The target is an aldehyde-activating protein from Sinorhizobium, shown with this sequence: MVMIAGGCLCGAVRYECEGDPDCSLVCYCRDCQRASGSGHVPAMSMPRERVTISGETRSYAAPGGSGKMTVRHFCPTCGSLLFSTPEVIPDFVNIYAGTLDDPSVFKPTWSFFRHSRAPWDRVPDDLPELPVST

The starting binder is a nanobody of 117 residues: QVQLAESGGGLVQPGGSLRLSCSASGGSFLASVMGWYRQAPGKQRELVASIFAFFGIVTNYADSVKGRFTISRDNVEKRVYLEMNNLKPEDTAVYYCNARIHNDDYWGQGTQVTVSS

Folding the sequences together gives this model.
């Protein structure tokens, strides 16, 4: 059984995930840039039932591209952005890979919203763009 | 590792409607770009519609079907649907469900749609 763990910078919020993620990708959309303060967000989806969260988070909800809400959760003590819970896949939690204890478990298969990428940011050569947009 | 089964094809008059369904089992349904392709006799298989859901829902449609066809997915039941409205004779084809993850494509066996007056 694979256990994946992570948490915020100060240690007040921790999570444990049972098993491998169902999907992993890197998002370059403007909302992800603004929410993280980075050029992109690496994220992996875990079924909610496999995720145990310890400690208190605060959250911010904003509409995504579909008009459905995405709720982003962060540590109120240190501000670390930890995971999101998007309305379009309500049984899943999107773990932000920068908060993993072992970052090497993150293996993305797609890049997303590459047209929104900042000029100073890069997409890995071997990371294909989602083929659902032209 | 992903297994796909289509249903819902049939014979319909021009201007009619059909709903195709694709059930998926195994594999990484959420990580897959799900799609419908079609192939008419003597023609190449072509994309009809595709859908992905992660941070939001992203869809893509062939120009020839925009406004008439709608793709959707049910992540709990692991099903993908194609609602086809205002059908035309040129929509006649075998319709295939597709799942694409990483560099791999998985295909169903196909379901015949025939639009004939």
């Amino acid at each position: 059984m694979v256990m994946i763990a992570g948490g915020c910078l100060c240690g007040a919020v921790r999570y444990e995930c049972e098993g491998d993620p169902d999907c992993s990708l890197v998002c370059y959309c403007r909302d992800c840039q603004r929410a993280s303060g980075s050029g992109h967000v690496p994220a992996m989806s875990m079924p909610r039932e496999r995720v145990t969260i310890s400690g208190e988070t605060r959250s911010y909800a904003a509409p995504g591209g579909s008009g459905k809400m995405t709720v982003r959760h962060f540590c109120p003590t240190c501000g670390s952005l930890l995971f999101s819970t998007p309305e379009v896949i309500p049984d899943f939690v999107n773990i932000y890979a920068g908060t993993l204890d072992d970052p090497s478990v993150f293996k993305p298969t797609w890049s997303f919203f590459r047209h929104s990428r900042a000029p100073w940011d890069r997409v890995p050569d071997d990371l294909p763009e989602l083929p659902v947009s032209t | 590792q992903v297994q796909l089964a289509e249903s819902g094809g049939g014979l319909v008059q021009p201007g009619g409607s059909l709903r195709l369904s694709c059930s998926a089992s195994g594999g990484s349904f959420l990580a897959s770009v799900m799609g419908w392709y079609r192939q008419a006799p003597g023609k190449q298989r072509e994309l009809v519609a595709s859908i992905f859901a992660f941070f939001g829902i992203v869809t893509n449609y062939a120009d020839s079907v925009k406004g008439r066809f709608t793709i959707s997915r049910d992540n709990v039941e692991k099903r993908v649907y194609l609602e086809m409205n205002n059908l035309k004779p040129e929509d006649t084809a075998v319709y295939y469900c597709n799942a694409r993850i990483h560099n791999d494509d998985y295909w169903g066996q196909g379901t015949q749609v025939t639009v004939s007056s």

The site lies across target strands carrying Leu25, Ala43, Phe92 and the polar residues Thr70, Ser84, Asn94 and Tyr96. Target loops add Gly65, Ser66, Val88, Trp110, Phe112 and the stretch from Leu130 to Ser133. Of the nanobody's three binding loops, CDR2 provides most of the starting interface, through Phe52, Phe54, Phe55, Ile57 and Val58, with help from CDR1 and a little from CDR3.

All structures and binding effects here are computed, not measured. Numbering is sequential along each chain and follows no antibody scheme. Each mutant is made from, and compared with, the working design, meaning the best so far. Substitutions are always in the binder.

What do R100I and H102Y do in CDR3? Arg100 only grazes target Trp110 and Pro131, while His102 rests against target Thr109. The pair is predicted to be harmless but no improvement, so the working design stays. Ile100 sits more closely against Trp110 and Pro131, and Tyr102 reaches target Pro128 and hydrogen-bonds to the backbone of target Asp126. Added contacts do not always raise a design's rank.

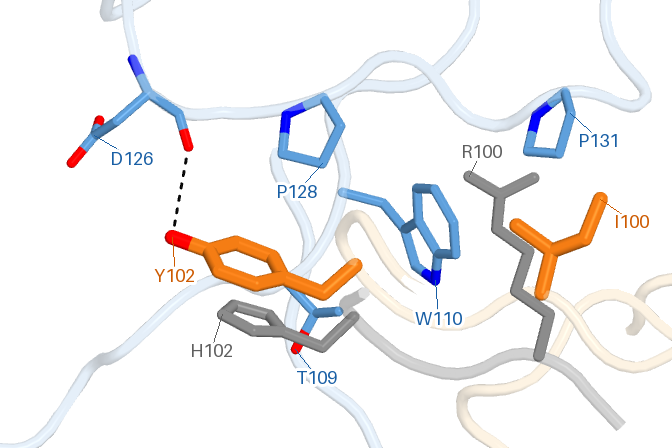
R100I and H102Y near target Thr109, Trp110, Asp126 and Pro131, with old side chains gray, new ones orange and target residues blue. Only one of the repeated predictions is pictured each time, with dashes for its possible hydrogen bonds; the text goes by what most predictions agree on, which may be fewer bonds.

How does a mutant with V58T and R100Q fare? Val58 lies against target Phe112 and Val132, and Arg100 skims target Trp110 and Pro131. It ranks about level and is not kept. Its placement on the target is uncertain, so contacts cannot explain the tolerance.

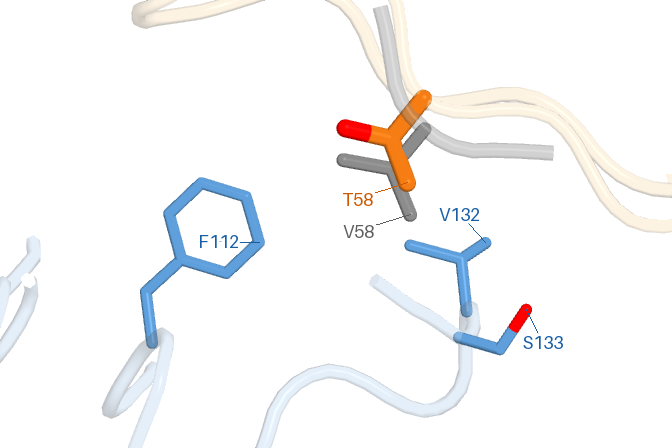
V58T beside target Phe112, Val132 and Ser133.

What follows from L30E in CDR1 and T59F in CDR2? Leu30 contacts target Asp22, Cys23, Ile89 and Phe92, while Thr59 just reaches target Val132. Predicted binding is stronger, and both substitutions enter the working design. Glu30 still meets Ile89 and Phe92, despite the like charge of target Asp91 nearby. Phe59 forms a backbone-to-backbone hydrogen bond with target Ser133, and binder Ser28 gains a hydrogen bond to target Asp22, though binder Ala31 loses its bond to target Trp110. The loops may be seated better overall, but neither substitution can take sole credit.

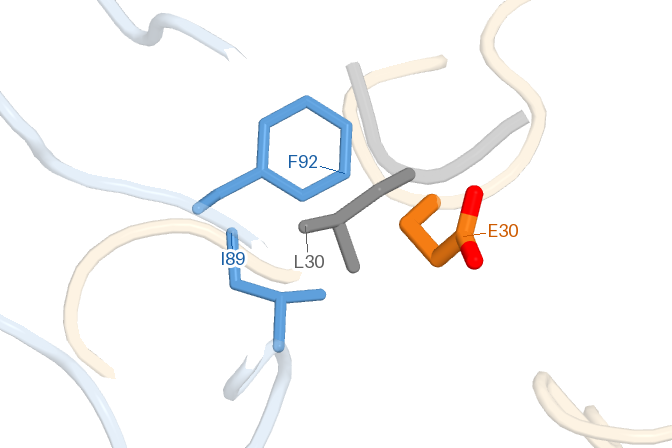
L30E near target Ile89 and Phe92, with the old binder laid onto the new pose.

What happens with S28R and R100P? Ser28 hydrogen-bonds to target Asp22, and Arg100 now leans on target Trp110. This mutant ranks lower. No reliable pose emerges, though arginine may be too long to replace serine's close bond, and proline may distort CDR3.

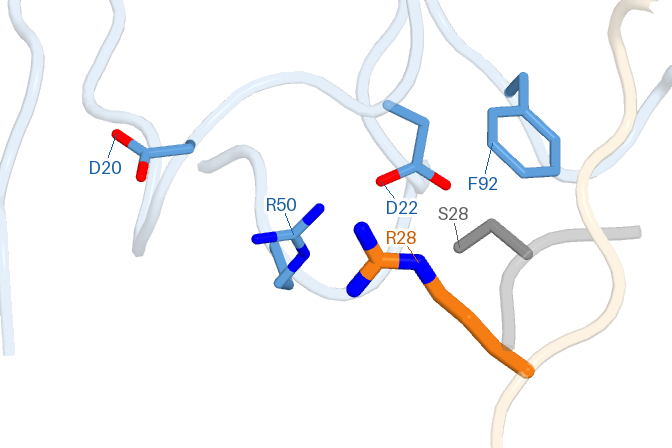
S28R laid onto the earlier design's pose, near target Asp20, Asp22, Arg50 and Phe92.

How do F55P and F59L affect CDR2? Phe55 touches target Cys27, Cys32 and Tyr96 and bonds through its backbone to target Thr70, while Phe59 pairs with the backbone of target Ser133. The mutant comes out far behind in the prediction, with no dependable pose. Proline restricts the backbone and lacks an amide hydrogen, so it could plausibly disrupt the bond to Thr70.

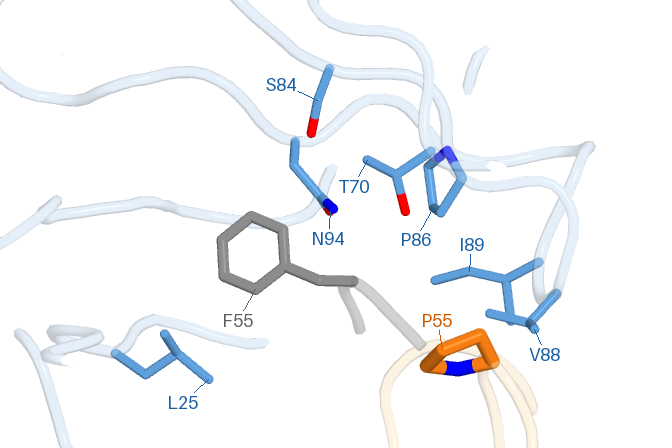
F55P laid onto the earlier design's pose, near target Thr70, Ser84 and Asn94.

What about F54D with G56N? Phe54 nestles among target Cys23, Leu25, Ala43, Met44, Ser45 and Asn94, its backbone bonding to Asn94. Gly56 only brushes target Val88. Predicted binding is much weaker. The pose is unresolved, but burying a charge in a largely nonpolar patch is a likely cost.

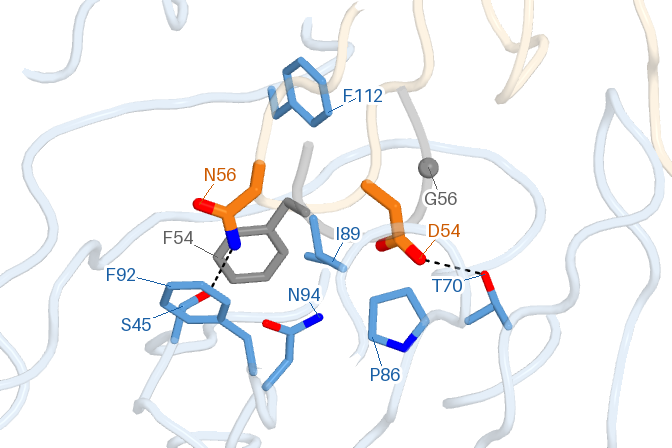
F54D and G56N with target Ser45, Thr70, Ile89 and Asn94.

Where do S28G and R100N place the design? Ser28 bonds to target Asp22, and Arg100 lies along target Trp110. The mutant is inferior by the score. Its new contacts cannot be read with confidence, but glycine has no hydroxyl to offer Asp22, and asparagine probably covers less of the tryptophan ring.

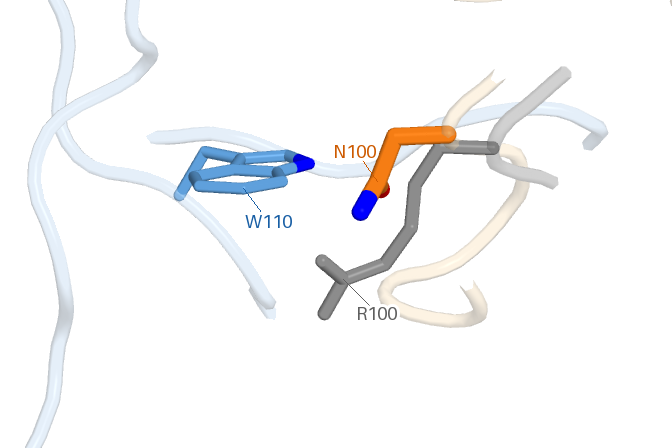
R100N beside target Trp110.

And if S28G is paired with N103R? Ser28 has its bond to target Asp22, whereas Asn103 in CDR3 hardly meets target Thr109. This combination is predicted to be harmful. Gly28 makes no lasting contact, Arg103 merely grazes target Asp126, and binder Asn60 and Tyr61 lose hydrogen bonds to target Ser133. Polar anchors seem to be given up for little in return.

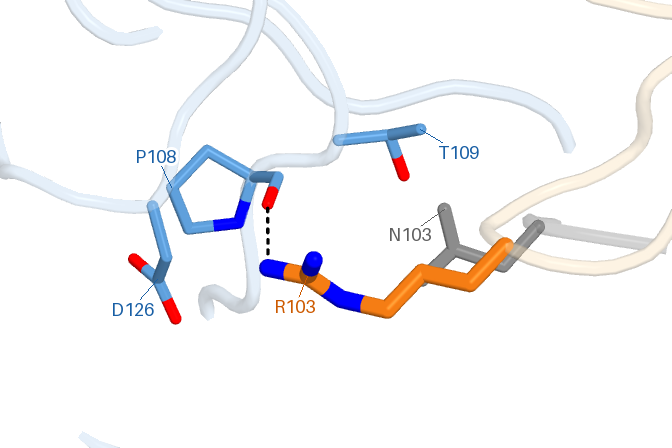
N103R near target Pro108, Thr109 and Asp126.

What comes of F54L and I57V? Phe54 occupies the patch around target Leu25 and Ala43, and Ile57 touches target Val88. The mutant ranks higher and becomes the working design. Leu54 keeps the backbone bond to target Asn94 and lies against target Ser45, Ile89 and Phe92. Val57 retains Val88 and adds target Ser66 and Lys68. Smaller side chains that remain hydrophobic may let CDR2 settle differently, though their separate effects are unknown.

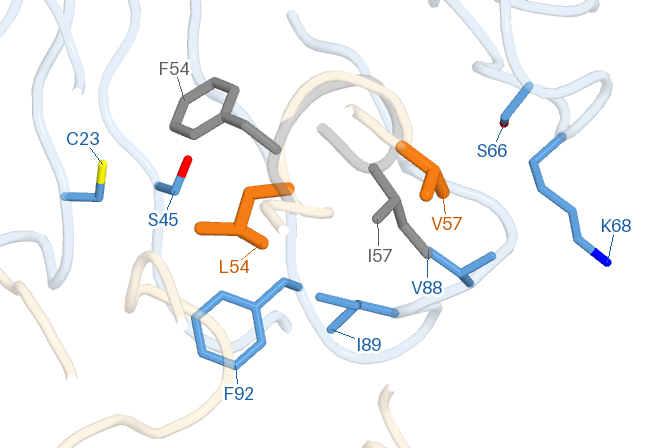
F54L and I57V among target Ser45, Ser66, Lys68, Val88, Ile89 and Phe92.

How does L54F fare alongside G56D? Leu54 contacts target Ser45, Ile89 and Phe92, while Gly56 has no consistent partner. The pair comes out ahead in the prediction, and both are carried forward. Phe54 returns to its earlier patch, and Asp56 hydrogen-bonds to the backbone of target Gly65 and Ser66, as well as to the Ser66 side chain. A carboxylate suits a loop offering amide and hydroxyl groups. That is a likely source of the gain, although this mutant does not isolate it.

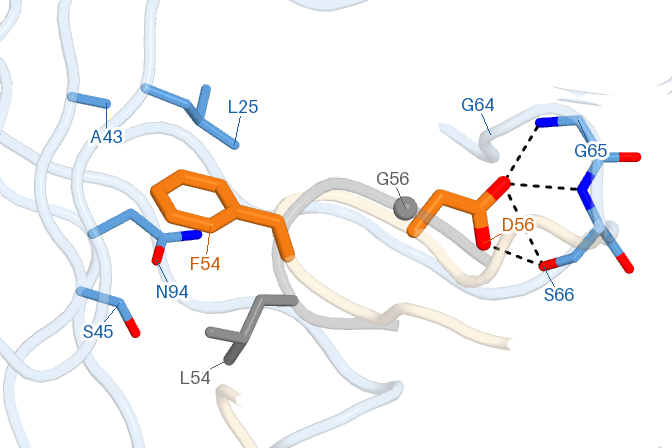
L54F and G56D with target Leu25, Ala43, Gly65, Ser66 and Asn94.

What do S28L and E30Y do in CDR1? Ser28 bonds to target Asp22, and Glu30 rests on target Ile89 and Phe92. Predicted binding is weaker. Leu28 finds no stable contact, and Tyr30 keeps only Phe92. Binder Ala31 regains its backbone bond to target Trp110, but this apparently does not make up for the losses.

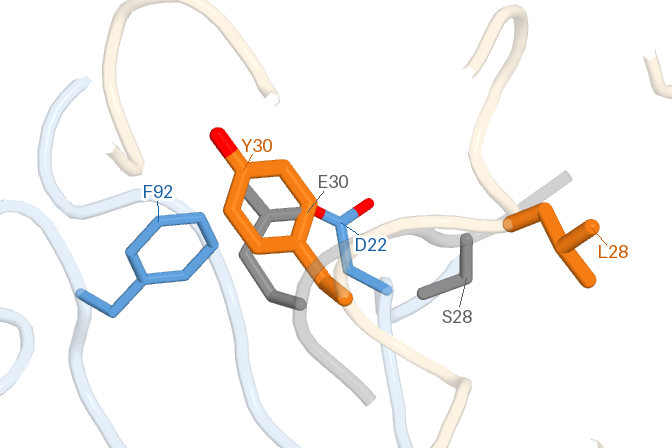
S28L and E30Y near target Asp22 and Phe92, with the old binder laid onto the new pose.

What does F55N do alone? Phe55 contacts target Cys27, Cys32, Ala43, Asn94 and Tyr96, with a backbone bond to target Thr70. The substitution is predicted to be helpful and joins the working design. Asn55 preserves that bond and adds hydrogen bonds to target Ser84, Asn94 and Tyr96. Nearby, binder Phe52 gains target Trp110, and binder Phe54 trades some contacts for target Phe112. Here the credit belongs to one substitution, probably because an amide can satisfy polar groups that a phenyl ring only covers.

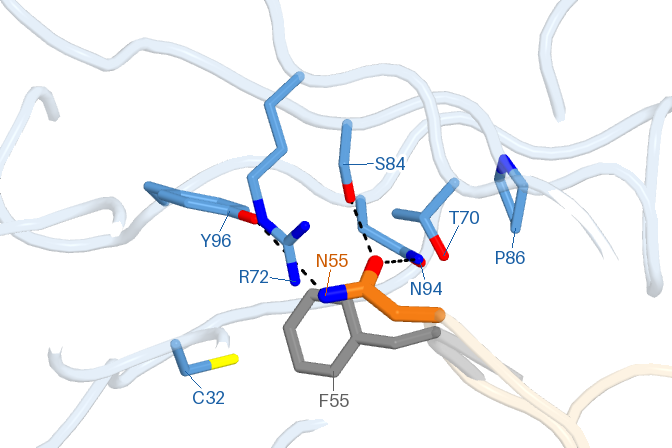
F55N among target Thr70, Ser84, Asn94 and Tyr96.

How do F54V and N55T compare? Phe54 now touches target Leu25, Ala43, Asn94 and Phe112, and Asn55 bonds to target Ser84, Asn94 and Tyr96. The mutant ranks far lower and cannot be placed reliably. Both replacements are short and branch next to the backbone, so they may fail to reach those partners or may strain the loop.

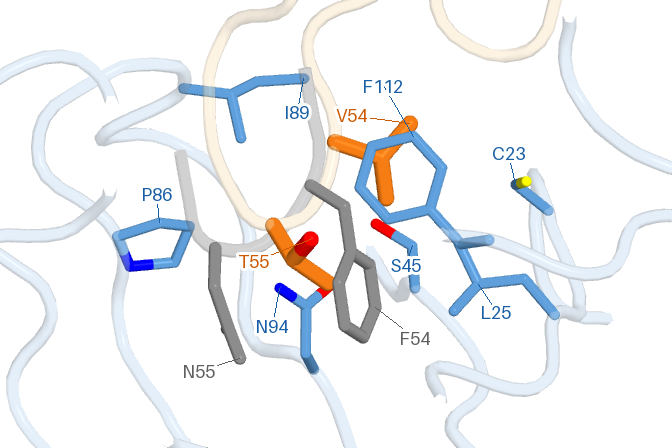
F54V and N55T near target Leu25, Ser45, Asn94 and Phe112.

What is the effect of D56W with R100M? Asp56 bonds to target Gly65 and Ser66, and Arg100 contacts target Trp110. Predicted binding is far weaker, and the pose is uncertain. Tryptophan is bulky and cannot accept hydrogen bonds as aspartate does. Since position 100 tolerates isoleucine and glutamine in earlier mutants, D56W is the likelier cause.

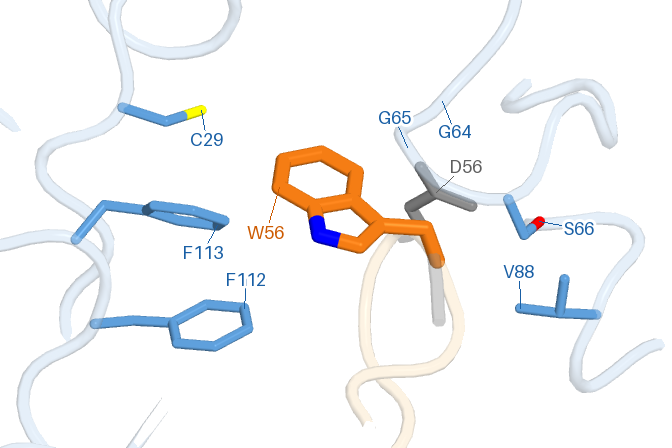
D56W near target Gly64, Gly65, Ser66 and Val88.

What does V33F do on its own? Val33 in CDR1 sits against target Trp110 and Leu130. The mutant is markedly inferior by the score. Phe33 touches target Leu130 and Pro131 but loses Trp110, while binder Phe52 and Phe54 part from target Trp110 and Phe112, respectively. The larger ring seems to disturb the neighboring aromatic packing.

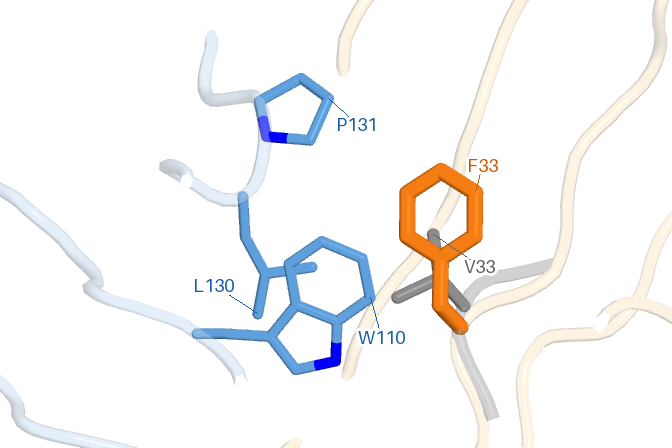
V33F beside target Trp110, Leu130 and Pro131.

Where does a mutant with F54T and F59H rank? Phe54 covers target Leu25, Ala43 and Phe112, and Phe59 shares a backbone bond with target Ser133. It falls far behind in the prediction. There is no trustworthy pose to inspect, but a small polar threonine would probably leave the hydrophobic patch poorly filled.

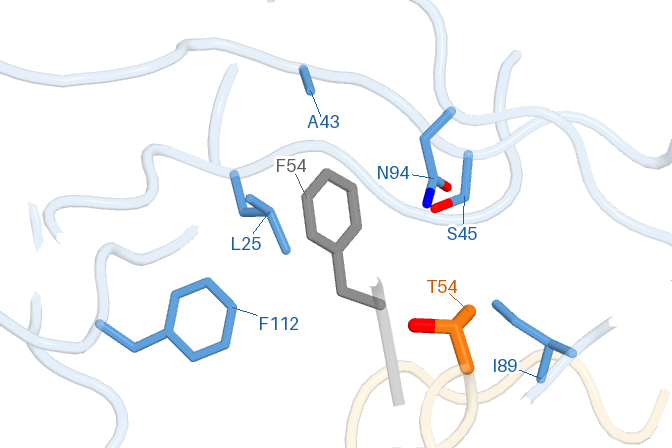
F54T laid onto the earlier design's pose, near target Leu25, Ala43 and Phe112.

What happens when S28G accompanies F59T? Ser28 bonds to target Asp22, and the Phe59 backbone to target Ser133. The pair is predicted to be very harmful. Gly28 scarcely reaches Asp22, and Thr59 has no steady partner, so both hydrogen bonds are gone. Phenylalanine may help indirectly, by holding its backbone in position.

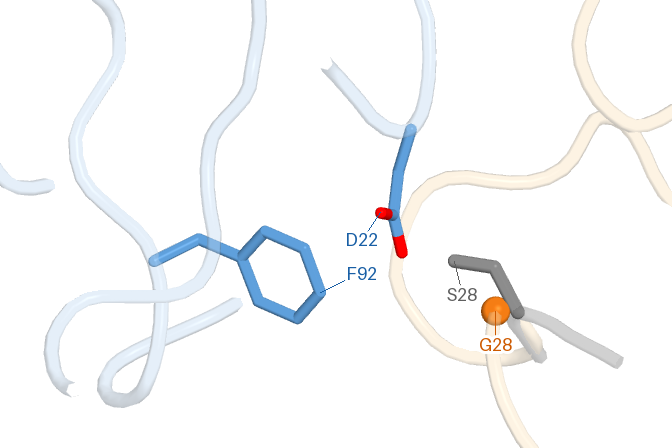
S28G near target Asp22 and Phe92.

How do A31S and D56N fare? Ala31 in CDR1 touches target Asp22 and Phe92, while Asp56 bonds to target Gly65 and Ser66. This mutant ranks much lower, with no clear placement. Asparagine has nearly the shape of aspartate, which suggests that charge matters at position 56, although a new hydroxyl beside Phe92 could also contribute.

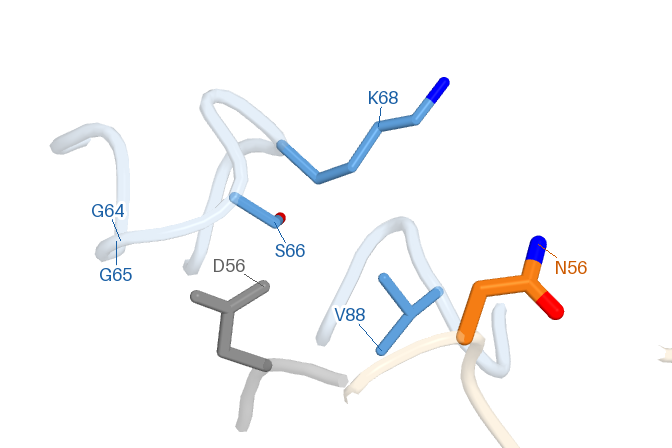
D56N laid onto the earlier design's pose, near target Gly64, Gly65 and Ser66.

The best design overall carries L30E, F55N, G56D, I57V and T59F. It ranks far higher than the start, and its interface is predicted with confidence. Its sequence is: QVQLAESGGGLVQPGGSLRLSCSASGGSFEASVMGWYRQAPGKQRELVASIFAFNDVVFNYADSVKGRFTISRDNVEKRVYLEMNNLKPEDTAVYYCNARIHNDDYWGQGTQVTVSS

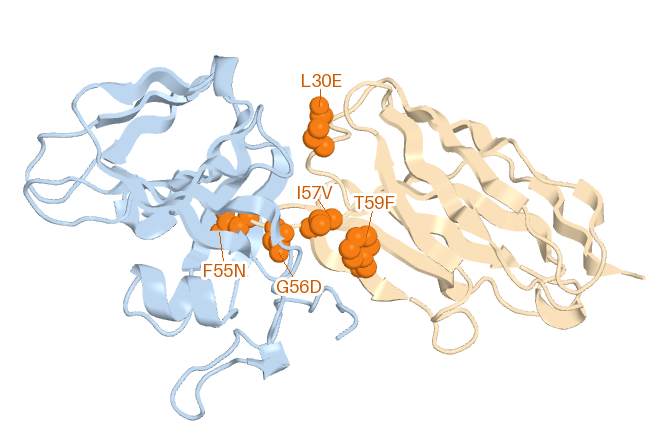
The whole final complex, with the target pale blue, the binder pale orange and side chains that differ from the start as orange spheres.

The predictions favor a CDR2 that combines hydrophobic packing with well-placed polar groups. Binder Phe52 and Phe54 cover the surface around target Leu25 and Phe112, with Val57 and Val58 adding smaller nonpolar contacts. Leucine also serves at position 54. Position 55 does best with asparagine, facing target Ser84, Asn94 and Tyr96, and position 56 with aspartate, facing target Gly65 and Ser66.

Around this core, the predictions favor binder Ser28 for its bond to target Asp22, Glu30 and Ala31 against target Phe92, and a compact Val33 by target Trp110. Binder Phe59 and the framework residues Asn60 and Tyr61 hold target Ser133, while no mutant altering CDR3 brings a gain. The clearest thing to avoid is a bulky ring at binder position 33. Less directly, paired substitutions argue against losing serine at 28, short or charged side chains at 54, proline or threonine at 55, and replacing Asp56 or Phe59.